# Designing a nanobody against a Planctomycetota thiamine-binding domain protein

The target is a thiamine-binding protein domain-containing protein from Planctomycetota, possibly just one domain of it.

Target sequence: MRVQAEVSLYPLRTGKLSGPVKEFCDVLRSHGLSVETRSMSTLVTGESDKLFDAVKEGFDVAAQRTEIVIDCRISNACPEAAGQKLTENERVD

Starting nanobody: QVQLVESGGGLVQAEGSLRLSCLVSGDVSDIHFMGWYRQAPGKQREFVARITDDDGTYYADSVRGRFTISKDNSKKTLYLQMGSLQPEDTAVYYCRLLSENSYWGQGTQVTVSS

Structure prediction before any mutation:
Amino acid sequence: MRVQAEVSLYPLRTGKLSGPVKEFCDVLRSHGLSVETRSMSTLVTGESDKLFDAVKEGFDVAAQRTEIVIDCRISNACPEAAGQKLTENERVD
Amino acid sequence: QVQLVESGGGLVQAEGSLRLSCLVSGDVSDIHFMGWYRQAPGKQREFVARITDDDGTYYADSVRGRFTISKDNSKKTLYLQMGSLQPEDTAVYYCRLLSENSYWGQGTQVTVSS
Repeated sequence: MRVQAEVSLYPLRTGKLSGPVKEFCDVLRSHGLSVETRSMSTLVTGESDKLFDAVKEGFDVAAQRTEIVIDCRISNACPEAAGQKLTENERVD
Repeated sequence: QVQLVESGGGLVQAEGSLRLSCLVSGDVSDIHFMGWYRQAPGKQREFVARITDDDGTYYADSVRGRFTISKDNSKKTLYLQMGSLQPEDTAVYYCRLLSENSYWGQGTQVTVSS
């Protein structure tokens, strides 16, 4: 199902400032998610399975650099209603 | 369009060494944010080593101190120097390039005999 999320990555230690946020966003995009950086968060849209897989990998990549916190809000109330069809029934066959 | 080709795998005795190479070809201007992964028979693919955008290197605990990741941007090649190899290092090794898309090589077999 399609979802949207606001995701923020907070590195807790100083070290190399290579762009851990950029790398995190690259991981999310590599899973086929749409990623838009905003002033206080990152807006992410795509399929729910891809979102959770991508956040798992993004956490692992960032956590190898330093201690981190990820803050996520995830919703299936997406503004895709014009293009989304609901599958009602007939799953038996 | 990006392609990754691993090479350098083979059969080696325990405590031996191998160097893997991963040639990156296609529409790529620079190699950064790359890594090595491995998959043993019947197991999930696991992380081995990574180079980040700032050339930082990171290793799985099981290979730290024995393996060294490096790159050569002029040759578009990622390397994994594997030393003090043990039978549990036996796996298919894959290189990966992280970008807007995730690219994987086809893998190279490493077999460590006791």

The site is helical. One stretch of the target presents K22, E23, D26, V27, R29, S30 and H31, and another presents E57, D60, V61, Q64 and R65. Charged and polar side chains thus accompany the hydrophobic V27 and V61.

All structures and binding effects here come from computation, not experiment. Residues are numbered sequentially along each chain, without an antibody numbering scheme. Every change is made in the binder, and each round builds on and is compared with the best design so far.

## Round 1

What is the predicted binding outcome of S102→L?

Result: An improvement, and the change is carried forward. In the binder's CDR3, S102 only grazes the target's S30, whereas the larger leucine rests against it. The pose also shifts. Binder H32 now packs against target E23 and D26 and hydrogen-bonds to D26, while binder F33 and T52 leave E23 and binder D53 loses its salt bridge to K22. The gain may owe as much to this repositioning as to leucine's own contact.

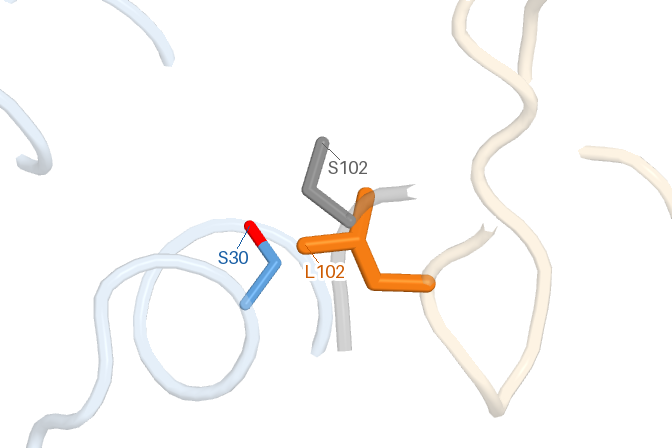
S102→L beside target S30, with the old side chain in gray, the new one in orange and target residues in blue. These views use one predicted model apiece and draw its polar contacts as dashes; the text goes by what most predictions agree on, which may be fewer bonds.

## Round 2

Is the binder improved by R96→Y with S99→P?

Result: It appears not; predicted binding worsens sharply. In CDR3, R96 forms a salt bridge with target E57 and a hydrogen bond with S30, while S99 just brushes D26. The variant has no reliable pose. Tyrosine lacks the positive charge and proline constrains the backbone, so either could be responsible.

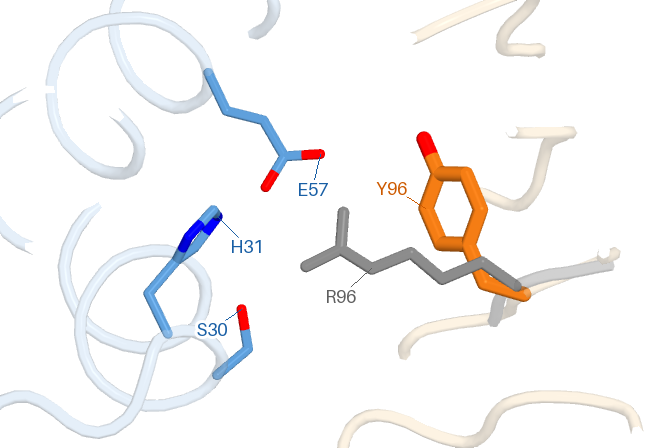
R96→Y near target S30, H31 and E57, overlaid on the earlier design's pose.

## Round 3

Does the variant with H32→K and L98→V retain, exceed or fall short of the best design's predicted binding?

Result: It falls far short. H32 in CDR1 lies against target E23 and D26, hydrogen-bonds to D26 and makes a backbone hydrogen bond with R65. L98 in CDR3 covers target D26 and V27. Replacing a flat ring with a flexible chain and shortening the leucine leaves no convincing placement, and this round cannot separate their effects.

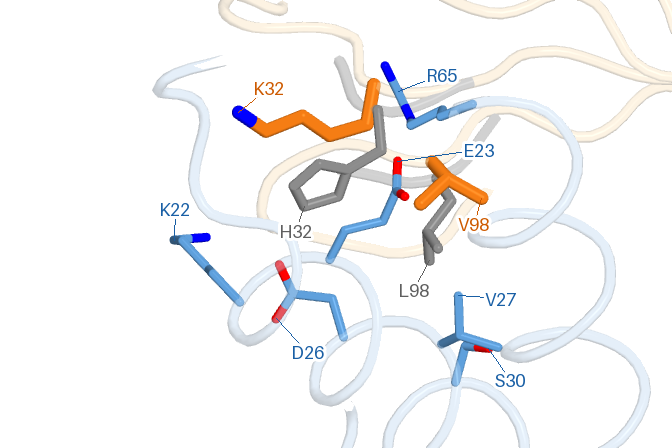
H32→K and L98→V near target E23, D26, V27 and R65, overlaid on the earlier pose.

## Round 4

Briefly, what does D53→Q do to predicted binding?

Result: It impairs it. In the current pose, D53 in CDR2 forms a salt bridge with target R65, but the neutral glutamine finds no stable partner. Binder T52 and G56 also lose their hydrogen bonds to target Q64, so the cost may reflect a wider loosening of the loop.

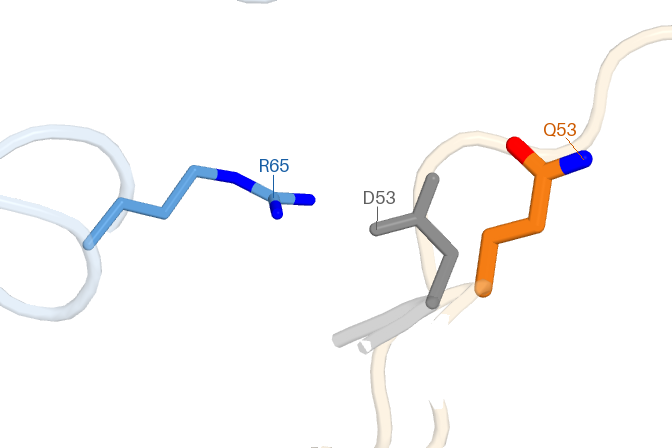
D53→Q beside target R65.

## Round 5

Is T57→S with S99→K positive, negative or null for predicted affinity?

Result: Negative, most likely. Position 57 in CDR2 skims target Q64 before and after, and position 99 does the same at D26, so the lysine gains no salt bridge. Binder T52 loses its hydrogen bond to Q64, but the changed residues' own contacts do not explain the decline.

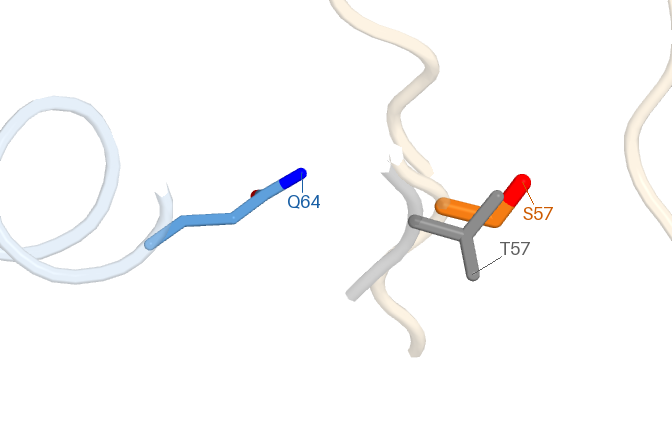
T57→S beside target Q64.

## Round 6

Does predicted binding rise after F33→W?

Result: No, it falls steeply. F33 in CDR1 packs against target V27 and V61, linking the two stretches of the site. With tryptophan, the binder cannot be placed with confidence. The larger ring system probably fits poorly where phenylalanine sits.

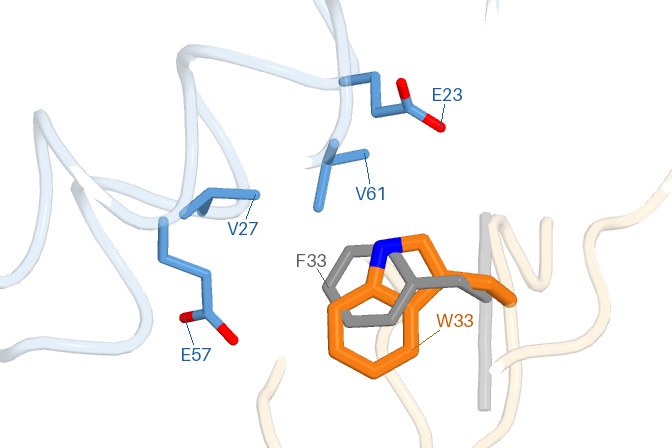
F33→W among target E23, V27, E57 and V61.

## Round 7

What is the expected binding outcome of G56→E with Y58→F?

Result: A reduction. Both positions are in CDR2. Phenylalanine preserves tyrosine's packing against target Q64, but E56 loses glycine's backbone hydrogen bond to that residue and makes no lasting contact. Binder T52 lets go of Q64 too. The loop may need glycine's freedom to turn, though the missing tyrosine hydroxyl could also matter.

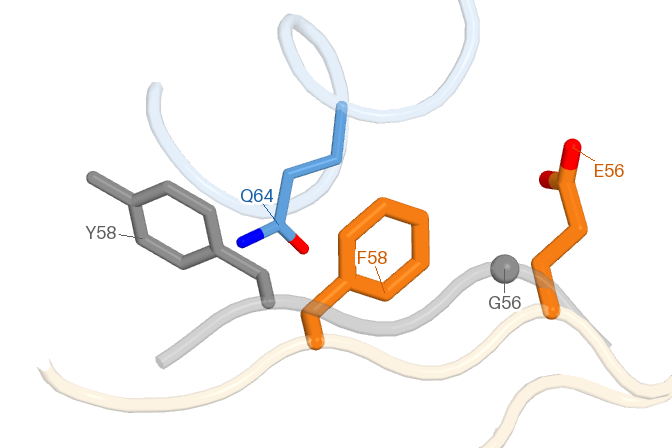
G56→E and Y58→F beside target Q64.

## Round 8

Do T52→D and R96→T improve the binder?

Result: It appears not; modelled binding is far weaker. T52 in CDR2 hydrogen-bonds to target Q64 and leans on R65, while R96 reaches S30 and E57. No dependable pose remains. Threonine at 96 cannot replace the salt bridge, and aspartate at 52 adds charge beside the binder's acidic D53 and D54. Either may contribute.

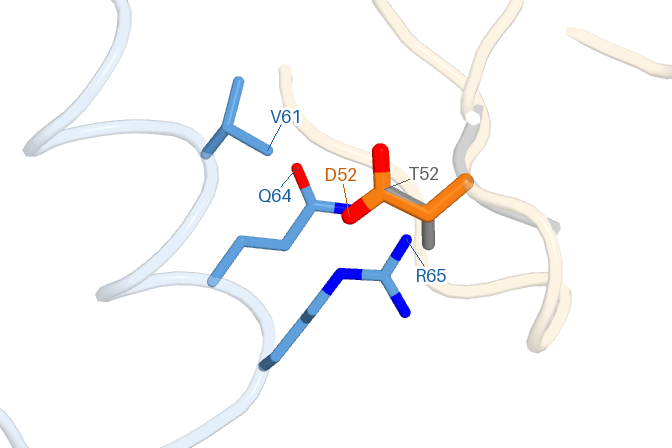
T52→D near target V61, Q64 and R65, overlaid on the earlier pose.

## Round 9

With G56→R and L98→Y, is predicted binding retained, exceeded or reduced?

Result: Greatly reduced. Large side chains replace the glycine whose backbone bonds to target Q64 and the leucine that covers D26 and V27. The variant's placement is uncertain. Crowding at either position is plausible, but neither is tested alone.

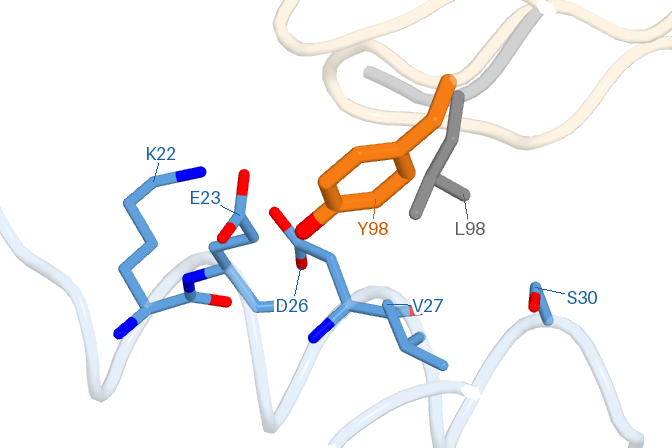
L98→Y near target D26, V27 and S30, overlaid on the earlier pose.

## Round 10

In short, how does R50→K affect computed binding?

Result: It weakens it. R50 in CDR2 packs against target V61 and hydrogen-bonds to Q64. Lysine keeps the charge and the bond but loses the packing. Binder F33 also comes off V27, and binder T52 and G56 lose their bonds to Q64. Arginine's broad, flat tip seems to offer support that charge alone cannot.

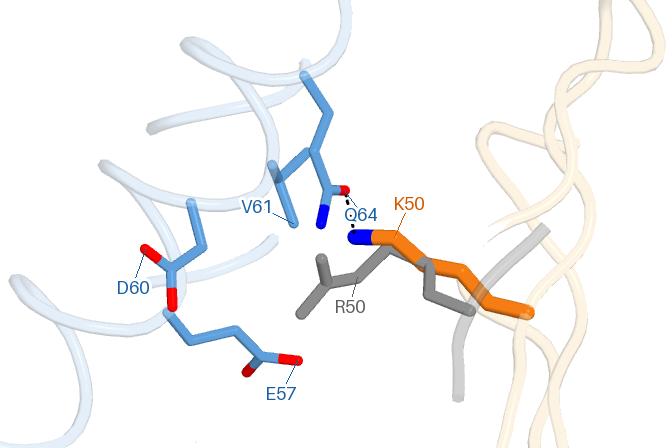
R50→K among target E57, D60, V61 and Q64.

## Round 11

Does H32→K alone rate as positive, negative or null for predicted affinity?

Result: Strongly negative, most likely. Without histidine against target E23 and D26, no credible pose emerges. Lysine might seem suited to these acidic neighbours, but the ring's shape and hydrogen-bond geometry apparently matter more. This change suffices to account for round 3, leaving the effect of L98→V unknown.

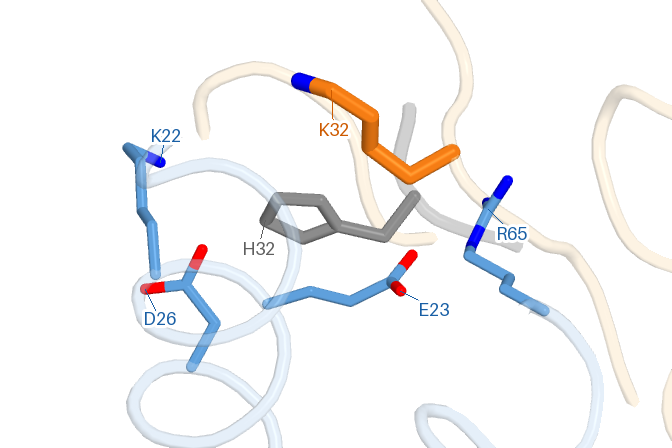
H32→K near target K22, E23, D26 and R65.

## Round 12

Does modelled binding rise after D53→L with R96→K?

Result: No, it stays about flat, and neither change is kept. K96 preserves the salt bridge to target E57 but drops the hydrogen bond to S30. L53 gives up the salt bridge to R65, and binder T52 loses its bond to Q64. Positive charge may be the main need at 96. The D53 salt bridge is evidently dispensable here, so its loss may not fully explain round 4.

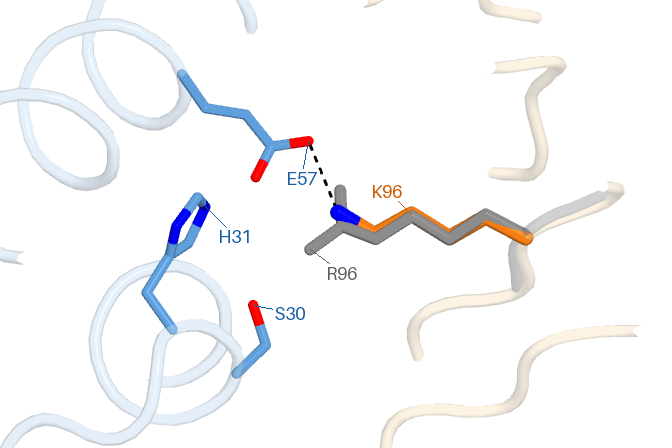
R96→K near target S30, H31 and E57.

## Round 13

What is the computed binding outcome of T52→S with E100→K?

Result: An improvement, and both changes are carried forward. S52 loses threonine's hydrogen bond to target Q64 and only grazes R65. Position 100 in CDR3 stays at the fringe of target D26. Binder H32 gains packing against K22, while binder G56 loses its backbone bond to Q64. Swapping a negative charge for a positive one near D26 may help, but the contacts explain little and neither change can be credited alone.

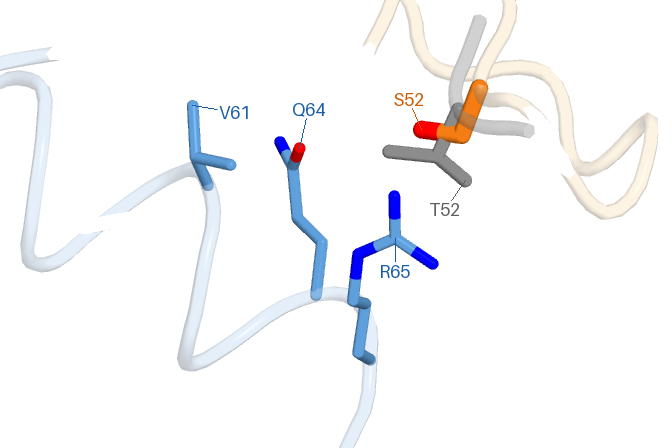
T52→S near target V61, Q64 and R65.

## Round 14

Is the binder improved by F33→L with K100→R?

Result: It appears not; expected binding drops sharply. F33 sits on target V27 and V61, whereas K100 hardly meets D26. The variant has no trustworthy pose. Since arginine preserves the charge at a peripheral position, loss of the aromatic ring is the likelier cause, though this is not isolated.

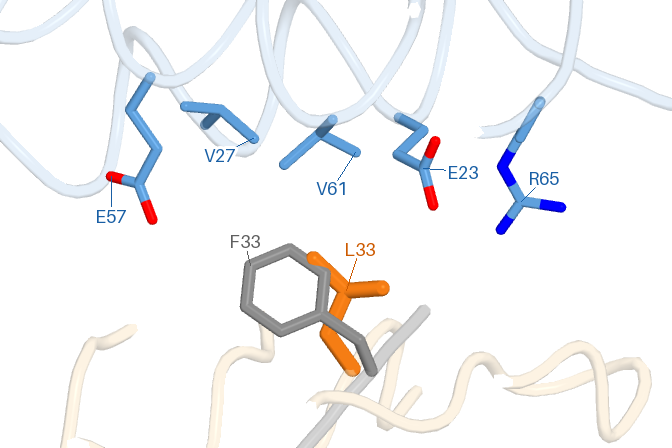
F33→L among target E23, V27, E57, V61 and R65.

## Round 15

Does the variant with L98→M and L102→F retain, exceed or fall short of the best design's predicted binding?

Result: It exceeds it, and both changes are kept. M98 maintains leucine's packing against target D26 and V27 and extends to S30. F102 stays on S30 and adds R29. A flexible, unbranched chain and a broad ring plausibly cover more of this helix, though their shares of the gain are not separated here.

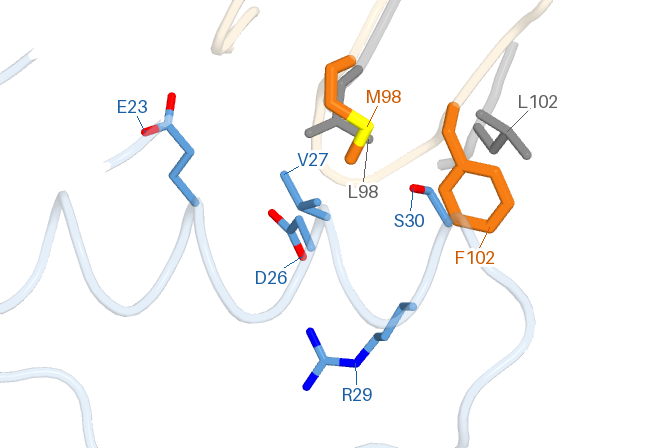
L98→M and L102→F along target D26, V27, R29 and S30.

## Round 16

Briefly, what do D53→L and M98→S mean for predicted binding?

Result: They impair it severely. The changes remove the acid paired with target R65 and the methionine lying across D26, V27 and S30, and no reliable pose survives. Because D53→L is tolerated alongside R96→K in round 12, suspicion falls on the small, polar serine at 98.

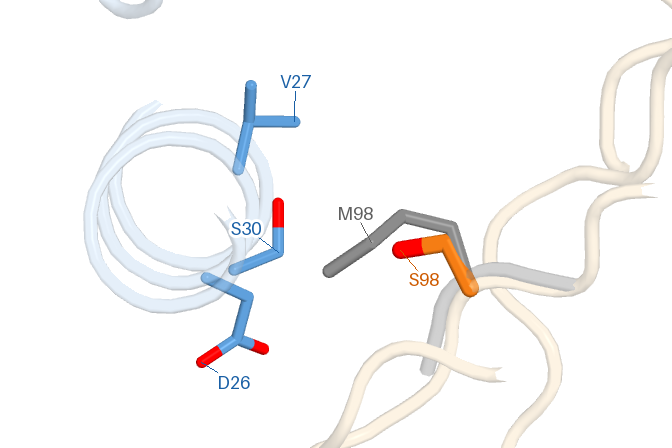
M98→S near target D26, V27 and S30, overlaid on the earlier pose.

## Round 17

Is F33→V with Y58→I positive, negative or null for expected affinity?

Result: Very negative, most likely. F33 covers target V27 and V61, while Y58 packs against Q64 and now also hydrogen-bonds to its backbone. With smaller, branched side chains at both positions, the binder has no well-defined placement. Hydrophobicity alone seems insufficient, although either change could be to blame.

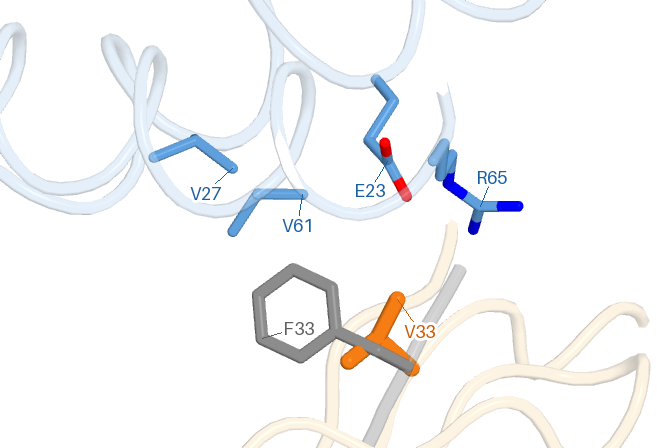
F33→V near target E23, V27, V61 and R65, overlaid on the earlier pose.

## Round 18

Does predicted binding rise after F102→S?

Result: No, it stays roughly level, and F102 is retained. Serine gives up the ring's packing against target R29 and S30 and merely brushes S30. That packing appears optional in this design, which suggests that M98 supplies much of the gain in round 15.

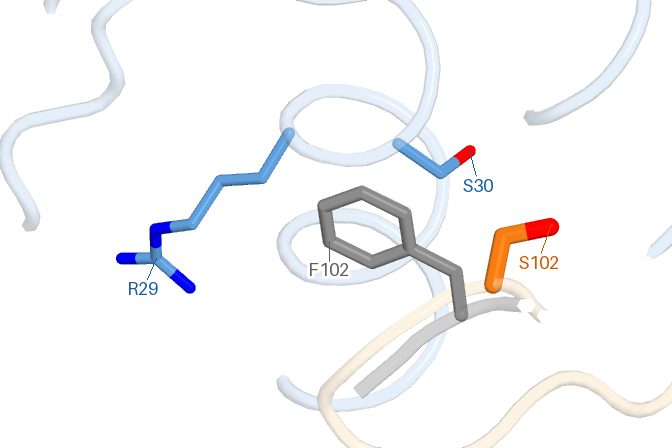
F102→S beside target R29 and S30.

## Round 19

What is the modelled binding outcome of Y58→R with R96→P?

Result: A large reduction. The changes remove the ring against target Q64 and the arginine that engages S30 and E57, leaving the pose unresolved. Proline cannot pair with E57 and may distort the base of CDR3, while R58 would bring positive charge near target R65. Their effects cannot be told apart.

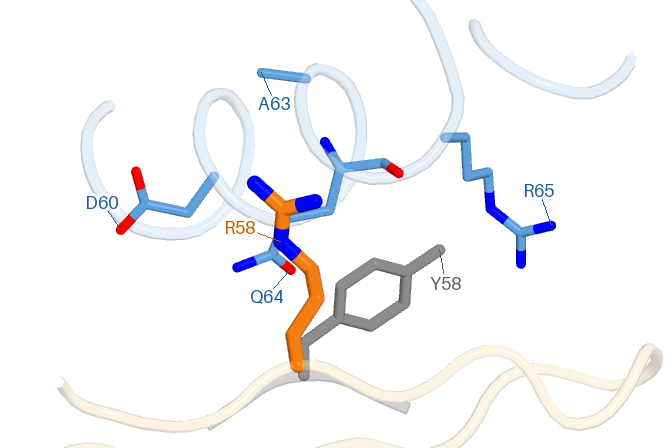
Y58→R near target D60, Q64 and R65, overlaid on the earlier pose.

## The resulting design

The best design overall comes from round 15 and differs from the start by T52→S, L98→M, E100→K and S102→F. Its predicted binding is far better than the starting nanobody's, with moderate confidence in the modelled interface.

Final sequence: QVQLVESGGGLVQAEGSLRLSCLVSGDVSDIHFMGWYRQAPGKQREFVARISDDDGTYYADSVRGRFTISKDNSKKTLYLQMGSLQPEDTAVYYCRLMSKNFYWGQGTQVTVSS

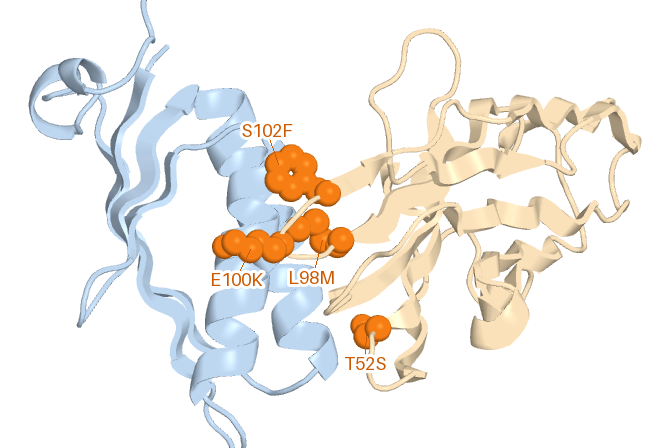
The whole final complex, with the target in pale blue, the binder in pale orange and side chains that differ from the start as orange spheres.

## What this target wants from a binder

The predictions favor close-fitting side chains over the target's hydrophobic patch: binder F33 on V27 and V61, R50 on V61 and Q64, and M98 across D26, V27 and S30. Leucine also serves at 98. Beside them, they favor histidine at 32 against target K22, E23 and D26.

They also favor a positive residue at 96 facing target E57, which accepts a hydrogen bond from the binder's framework Y37 as well. Every variant lacking that charge fares far worse, though each carries another change. Binder Y58 against Q64, and D53 and D54 against R65, complete the interface. Position 102 is forgiving in the final design, and S52 with K100 is favored as a pair.

The clearest changes to avoid in the models are H32→K, F33→W, R50→K and D53→Q, each harmful alone. Smaller residues at 33, valine, serine or tyrosine at 98, and replacements for G56 or Y58 are suspect only from paired changes.